Reading a nanobody interface on an ACT domain, one side chain at a time

The site we look at today poses a mixed chemical problem. Its center is greasy, with phenylalanine and isoleucine side chains that would rather not face water. At its edge sits an acidic residue, and between them the backbone offers polar groups that want hydrogen-bonding partners. A binder has to cover the grease without leaving those polar groups unsatisfied. The target is an ACT domain-containing protein from Paracoccaceae, and the binder is a nanobody, a single antibody domain that reads its target mainly through three loops, CDR1, CDR2 and CDR3.

All structures here are computed, and so are all outcomes: the effect of each change is inferred from how a structure prediction model judges the interface, and nothing is measured.

Target sequence: MRDSCVTADESSAPIPISDIARSRADFPAARITFHLELVCQGLGGLAALCEVLDRAGLGLRALRVSEGGRVSCLLQDDPAADLTGLAVRLPQVAVLVSWQTQIAF

Starting nanobody, our first parent sequence: QVQLVESGGGLVQAGGSLRLSCAASGSISSIENAGWYRQAPGKERELVAAIRIEGDKTYYADSVKGRFTISRDNAKNTVYLQMNSLKPEDTAVYYCAASDGDDDYDYWGQGTQVTVSS

Predicted complex (target, then binder):
């Protein structure tokens, strides 16, 4: 795997795994989505980011890429999603600027 | 069918407080979740706070945690949103919504405008 994105030593926002688990438990009928703002570099960085997100098992609802490697994506949670693995892999390919968790009914 | 009526919106200075109310009537025994959505001009509607009727579990959007509190009065079939430390970015139409939890259909109020001036 090519290491073409920002290095892991840059400060990334944490993924709120515990909060997500609580929302899944507290609102089992809710649809959970995640709005991520990230920075990655070049088309190779974008490709690596997409592979990491896909491996985590999250559904893609929307993706916007802007100049400077800025990526905004809207993801749909899945009960089988591997958020712990995502927390390990995502910093290797991008800087996570923000993570917002939203539920809807 | 469920009817939802919001009240309590208005104009307030930044740093101020408002309390929104949502009174429910009709076939409310099937309602599992209630909550508040907001929509600002040019933005998508977002769930701000929710409460699960059984057990009073709550959810808050990150942008309002620590400032907003959802609660309910079961005797009055009313859900409240206490909004403190209001900011101009909280300006939106706020909608009460309820869900029976078992299908895709939700019940909605008509919305109440909240405007926070700087």

Residues are numbered sequentially along each chain, not by an antibody scheme. On the target, the site combines a helical stretch, Ser23 to Asp26, a loop, Phe27 to Ala30, and a strand, Trp99 to Ala104, that leads into Phe105. In the starting model, the binder's Asn33, Ala50 and Tyr59 lie against target Phe27, while Arg52 and Lys57 sit by target Asp26. Binder Leu47 rests on target Ile103, Ser99 touches target Phe105, and Tyr37 hydrogen-bonds to the backbone of Phe105. A salt bridge joins binder Lys65 to target Asp19.

1. We begin in CDR2 with p.Arg52Val. In the parent sequence, Arg52 hydrogen-bonds to the backbone of target Asp26 and lies against Asp26 and Phe27. Relative to that parent, the mutation is predicted to disfavor complex formation, so the parent stays. The model does not settle on a placement for this mutant, so we cannot read new contacts for Val52. A likely reason is that valine has neither arginine's positive charge nor its hydrogen-bonding ability, and the neighbor here is an acid.

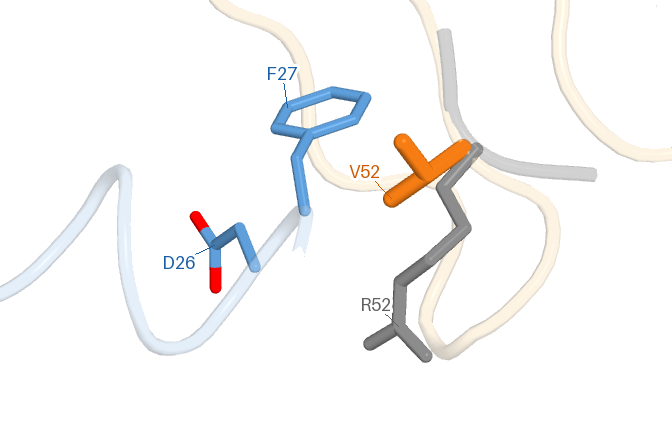
p.Arg52Val, laid onto the parent's pose, with the old side chain in gray, the new one in orange, and target Asp26 and Phe27 in blue. Only one of the repeated predictions is pictured each time, with dashes for its possible hydrogen bonds; the discussion ignores those that don't recur across predictions.

2. The same position now takes a polar side chain, p.Arg52Asn. The residue replaced is again the arginine that holds the Asp26 backbone and covers part of Phe27. Against the target, this mutant is predicted to perform worse than the parent sequence, which we keep. Once more the modelled complex is too uncertain to assign contacts to Asn52. Asparagine is polar, but it is shorter than arginine and uncharged, and that may be what costs it here.

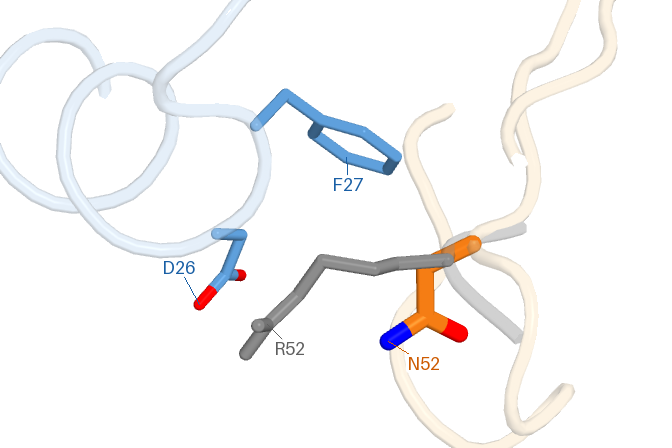
p.Arg52Asn beside target Asp26 and Phe27.

3. We move to CDR3 with p.Ser99Gly. Ser99 lies against target Phe105, and the mutation removes its side chain altogether. All told, the glycine mutant is predicted to bind the target more weakly, and the parent sequence carries on unchanged. Gly99 keeps no lasting contact with the target, and nearby Ala50 of the binder also loses its contact with Phe105. The simplest inference is that even a small side chain at 99 helps cover that phenylalanine.

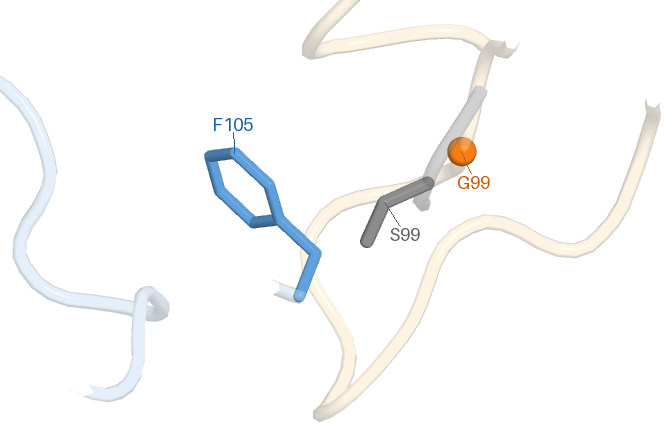
p.Ser99Gly beside target Phe105.

4. Next comes p.Ala50Ser in CDR2, a mutation that amounts to one added hydroxyl. Ala50 sits against both target Phe27 and target Phe105. The predicted outcome for binding is a steep decline, and the alanine is retained. The model gives no dependable placement for the serine mutant, so its contacts remain unknown. The likely problem is polarity: a hydroxyl is placed where the surroundings are two aromatic rings.

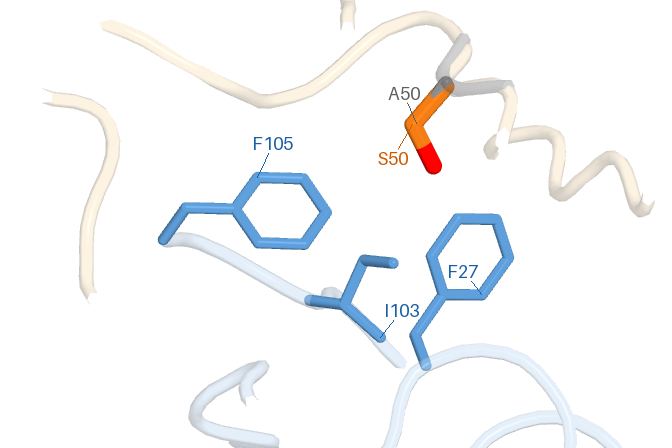
p.Ala50Ser, laid onto the parent's pose, near target Phe27, Ile103 and Phe105.

5. Now p.Lys57Arg, also in CDR2, exchanges one positive charge for another. Lys57 rests against target Asp26. With this mutation in place, the parent sequence is predicted to be much the better binder of the target, and it remains our reference. The arginine mutant has no reliable modelled pose. Charge cannot be the explanation, because it is conserved; arginine's larger, differently shaped head group may suit the spot less well, but the contacts do not show this.

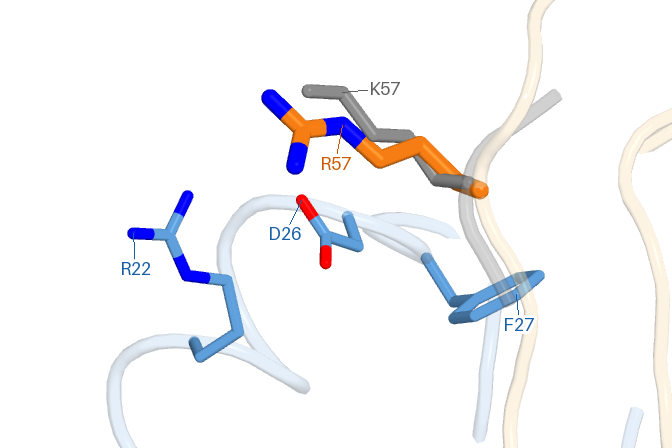
p.Lys57Arg near target Arg22, Asp26 and Phe27.

6. Here is p.Tyr59Phe, which takes away a hydroxyl. Tyr59 lies on target Phe27 and Ile103, and it also hydrogen-bonds to the backbone of target Thr101. Relative to the parent sequence, the mutation is predicted to favor complex formation, so Phe59 enters the parent from here on. The hydrogen bond to Thr101 is gone, while the ring still covers Phe27 and Ile103 and now touches Gln102 as well. A fully nonpolar ring probably suits this greasy stretch well enough to outweigh the lost hydrogen bond.

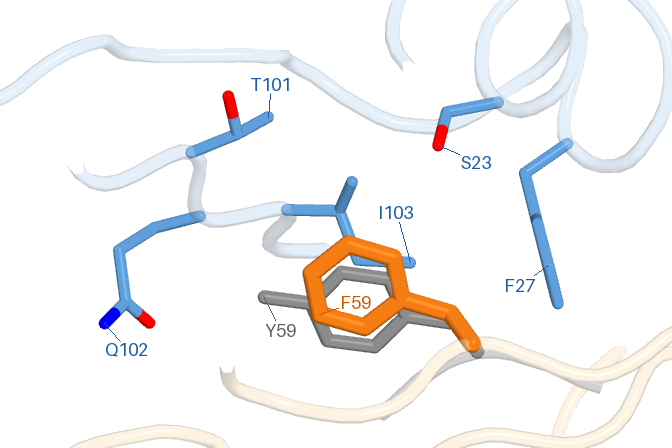
p.Tyr59Phe near target Ser23, Phe27, Thr101, Gln102 and Ile103.

7. With Phe59 in place, we turn to CDR1 and p.Asn33Arg. In the current parent sequence, Asn33 lies against target Phe105. Against the target, the arginine mutant is predicted to perform far worse than the parent, and Asn33 stays. No trustworthy arrangement emerges for Arg33, so there are no new contacts to interpret. A long, charged side chain facing a phenylalanine is a plausible cause, since burying charge against grease is costly.

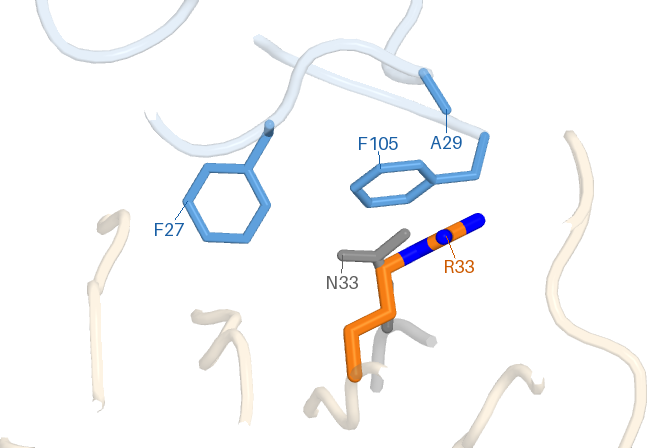
p.Asn33Arg near target Phe27, Ala29 and Phe105.

8. We return to position 52 with p.Arg52Gln. The arginine still hydrogen-bonds to the Asp26 backbone and lies along target Asp26 and Phe27. All told, the glutamine mutant is predicted to bind the target much more weakly, and the arginine is kept. The model again fails to commit to a pose. Glutamine is longer than asparagine and still polar, so length and polarity alone do not seem to be enough; the feature missing from valine, asparagine and glutamine alike is the positive charge.

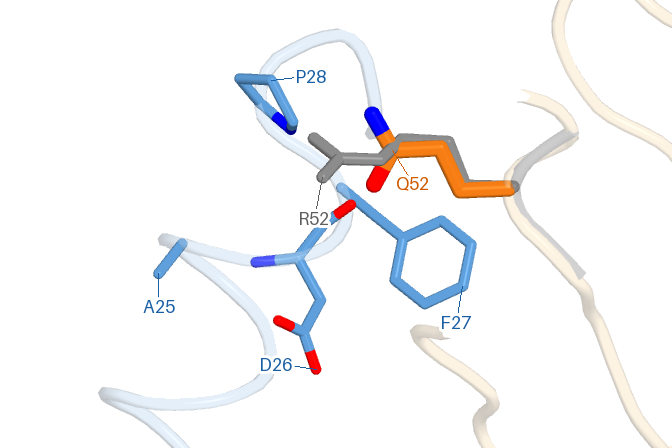
p.Arg52Gln, laid onto the parent's pose, near target Ala25, Asp26, Phe27 and Pro28.

9. In CDR3 we try p.Asp103Tyr. Asp103 has no lasting contact with the target, so this mutation puts a large aromatic ring where little was happening. The predicted outcome for binding is a decline, and the parent sequence keeps its aspartate. Yet Tyr103 does gain a contact, lying against target Ala29. The contacts therefore do not explain the result, and they remind us that an added contact is not the same as a better predicted interface.

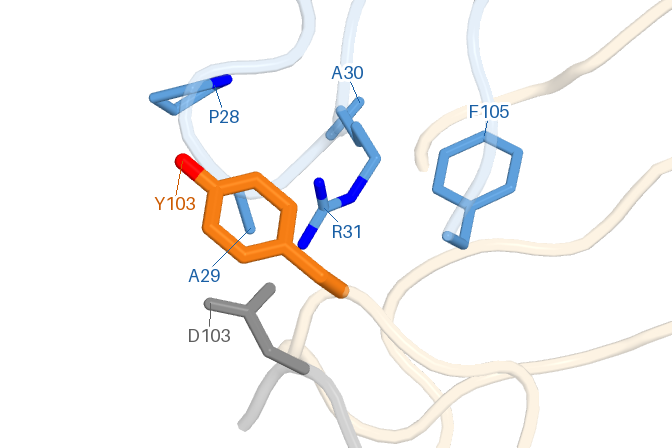
p.Asp103Tyr near target Pro28, Ala29, Ala30, Arg31 and Phe105.

10. Position 59 comes back as p.Phe59Leu, one nonpolar side chain for another. Phe59 covers target Phe27, Gln102 and Ile103. If this mutation goes ahead, the parent sequence is expected to be the better binder by a wide margin, so Phe59 stays. The leucine mutant yields no pose firm enough to read. Since tyrosine and phenylalanine both give readable interfaces here and leucine does not, the flat aromatic ring is probably what matters, beyond greasiness alone.

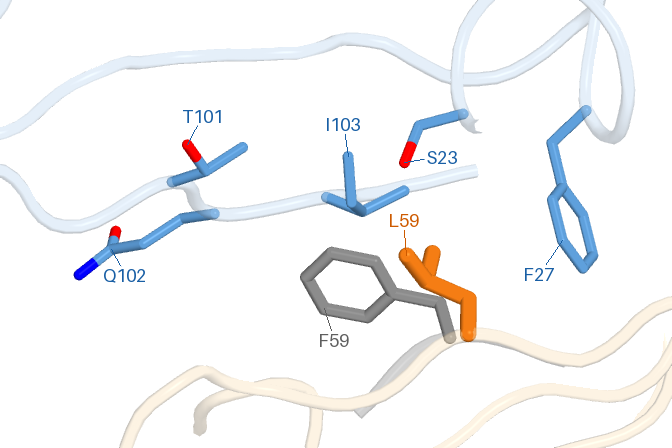
p.Phe59Leu near target Ser23, Phe27, Thr101, Gln102 and Ile103.

11. Position 57 also returns, now as p.Lys57Val. The lysine being replaced rests against target Asp26. Relative to the parent sequence, the mutation is predicted to disfavor complex formation strongly, and Lys57 is retained. Where Val57 would sit remains unresolved in the model. Valine gives up the positive charge beside an acid, which is a reasonable cause here, although the arginine mutant has already told us that charge by itself does not satisfy this position.

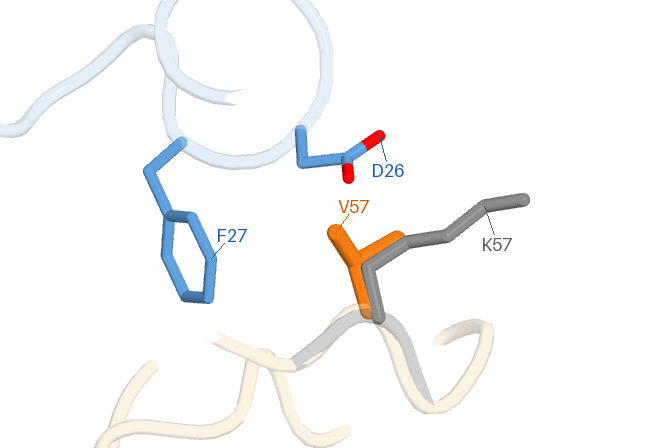
p.Lys57Val, laid onto the parent's pose, near target Asp26 and Phe27.

12. Still in CDR2, the mutation is p.Gly55Ser. Gly55 makes no lasting contact with the target. Against the target, the serine mutant is predicted to perform better than the parent sequence, and Ser55 is carried forward. Ser55 itself touches nothing on the target either. Elsewhere, binder Leu47 gains a contact with target Phe105, while binder Lys65 loses its salt bridge with target Asp19. These shifts do not clearly account for the gain, and we leave the cause open.

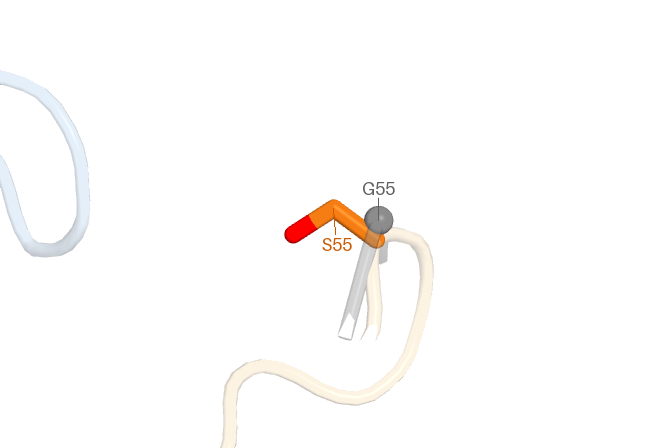
p.Gly55Ser, with no target residue close enough to be drawn.

13. In CDR3 comes p.Asp106Asn, a near match in size that removes a negative charge. Asp106 only grazes target Phe105 in the parent sequence. All told, the asparagine mutant is predicted to bind the target more strongly, and Asn106 joins the parent. The new side chain hydrogen-bonds to the backbone of Phe105. That bond is the likely reason, with a neutral amide meeting the polar backbone there better than a charged carboxylate does.

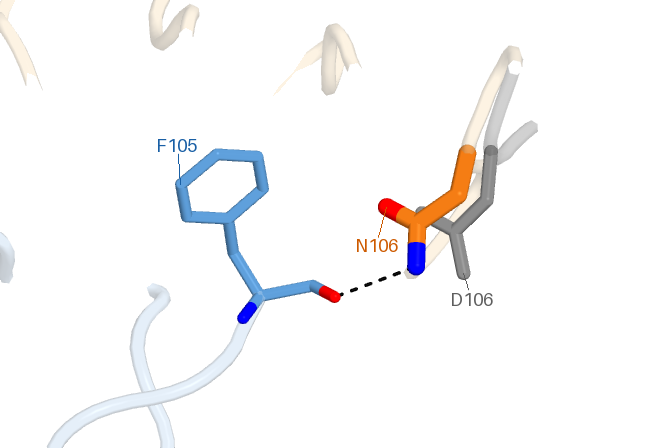
p.Asp106Asn beside target Phe105.

14. Back in CDR1, we consider p.Gly35Asp. Gly35 has no side chain and makes only marginal contact with target Phe105. The predicted outcome for binding is a severe decline, and the glycine remains. The model cannot place this mutant with any assurance. Aspartate brings both bulk and negative charge close to an aromatic ring, and either could be the trouble; this one mutation cannot separate them.

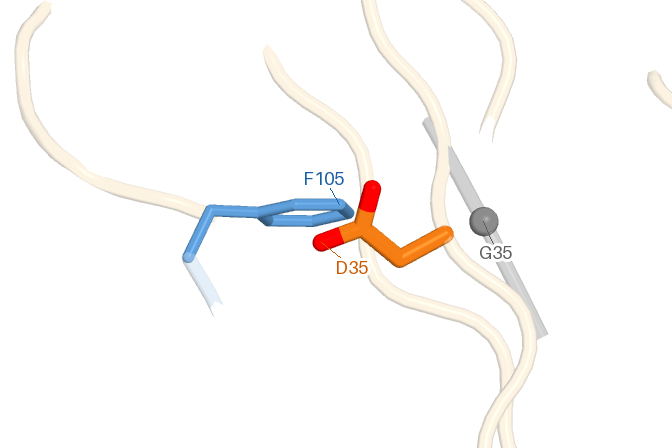
p.Gly35Asp, laid onto the parent's pose, beside target Phe105.

15. Position 33 now receives an aromatic side chain, p.Asn33Tyr. Asn33 lies against target Phe27 and Phe105. With this mutation, the parent sequence is predicted to be outperformed as a binder of the target, and Tyr33 becomes part of the new parent. Tyr33 covers Phe27, Ala29, Ala30 and Phe105, and it hydrogen-bonds to the backbone of Ala29. Binder Ala97 and Asn106 also come to rest on Phe105. A ring for the grease and a hydroxyl for the backbone seem a good match to this mixed surface.

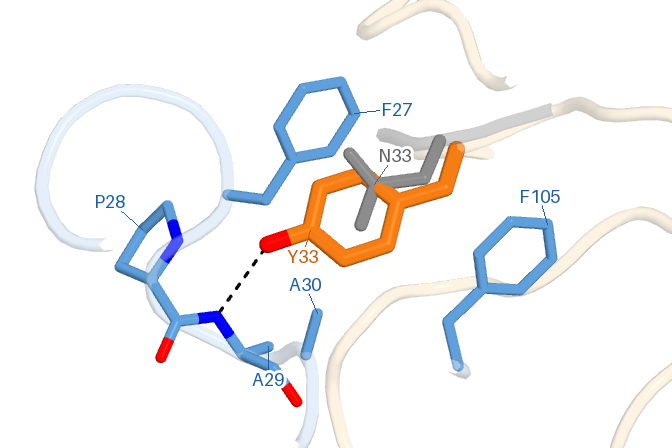
p.Asn33Tyr near target Phe27, Pro28, Ala29, Ala30 and Phe105.

16. The hydroxyl can be examined separately with p.Tyr33Phe. In the parent sequence, Tyr33 covers target Phe27, Ala29, Ala30 and Phe105 and hydrogen-bonds to the Ala29 backbone. Relative to that parent, the mutation is predicted to disfavor complex formation markedly, so Tyr33 stays. Phe33 still lies on Phe27, Ala29 and Phe105, but the hydrogen bond and the Ala30 contact are gone, and binder Ala97 no longer touches Phe105. The lost hydroxyl is the likely cause, because the ring itself is still there.

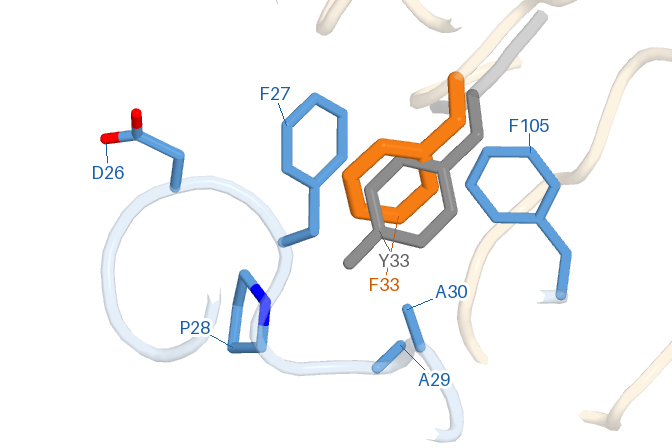
p.Tyr33Phe near target Asp26, Phe27, Pro28, Ala29, Ala30 and Phe105.

The best design overall is therefore the parent sequence that carries p.Tyr59Phe, p.Gly55Ser, p.Asp106Asn and p.Asn33Tyr. It is predicted to bind far better than the starting nanobody, and the model is confident of its interface. Whether it binds in reality is unknown.

Final nanobody: QVQLVESGGGLVQAGGSLRLSCAASGSISSIEYAGWYRQAPGKERELVAAIRIESDKTFYADSVKGRFTISRDNAKNTVYLQMNSLKPEDTAVYYCAASDGDDDYNYWGQGTQVTVSS

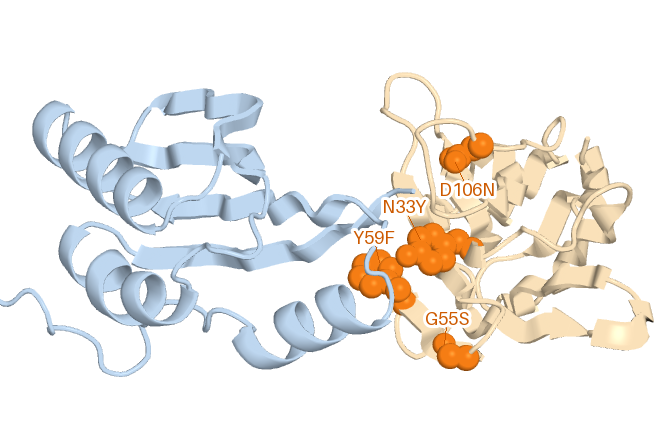
The whole final complex, with the target in pale blue, the binder in pale orange, and the side chains that differ from the start as orange spheres.

So what does this target want from a binder? The predictions favor aromatic side chains over its greasy center, but the right ring depends on the place. At binder position 59, over target Phe27 and Ile103, phenylalanine is preferred to tyrosine, and leucine is a poor substitute. At position 33 the preference reverses: tyrosine is favored over phenylalanine, probably because its hydroxyl reaches the Ala29 backbone, and arginine is best avoided.

Near target Asp26, the predictions favor keeping Arg52 and Lys57. Uncharged replacements do poorly at both, and at 57 even arginine does. Around target Phe105, they favor small residues that fit closely: alanine rather than serine at 50, serine rather than glycine at 99, and glycine rather than aspartate at 35. Asparagine at 106 adds a hydrogen bond to the Phe105 backbone. Tyr37 and Leu47 also contact this region in the final model, but neither is varied, so their importance is untested.

Two preferences come without a clear reason: serine over glycine at 55, and aspartate over tyrosine at 103. The broader advice is to match each side chain to its immediate neighbor, with rings on grease, positive charge beside the acid, and a hydrogen bond where the backbone is open. What the predictions warn against is charge or extra polarity pressed onto the phenylalanines, and the assumption that one more contact always helps.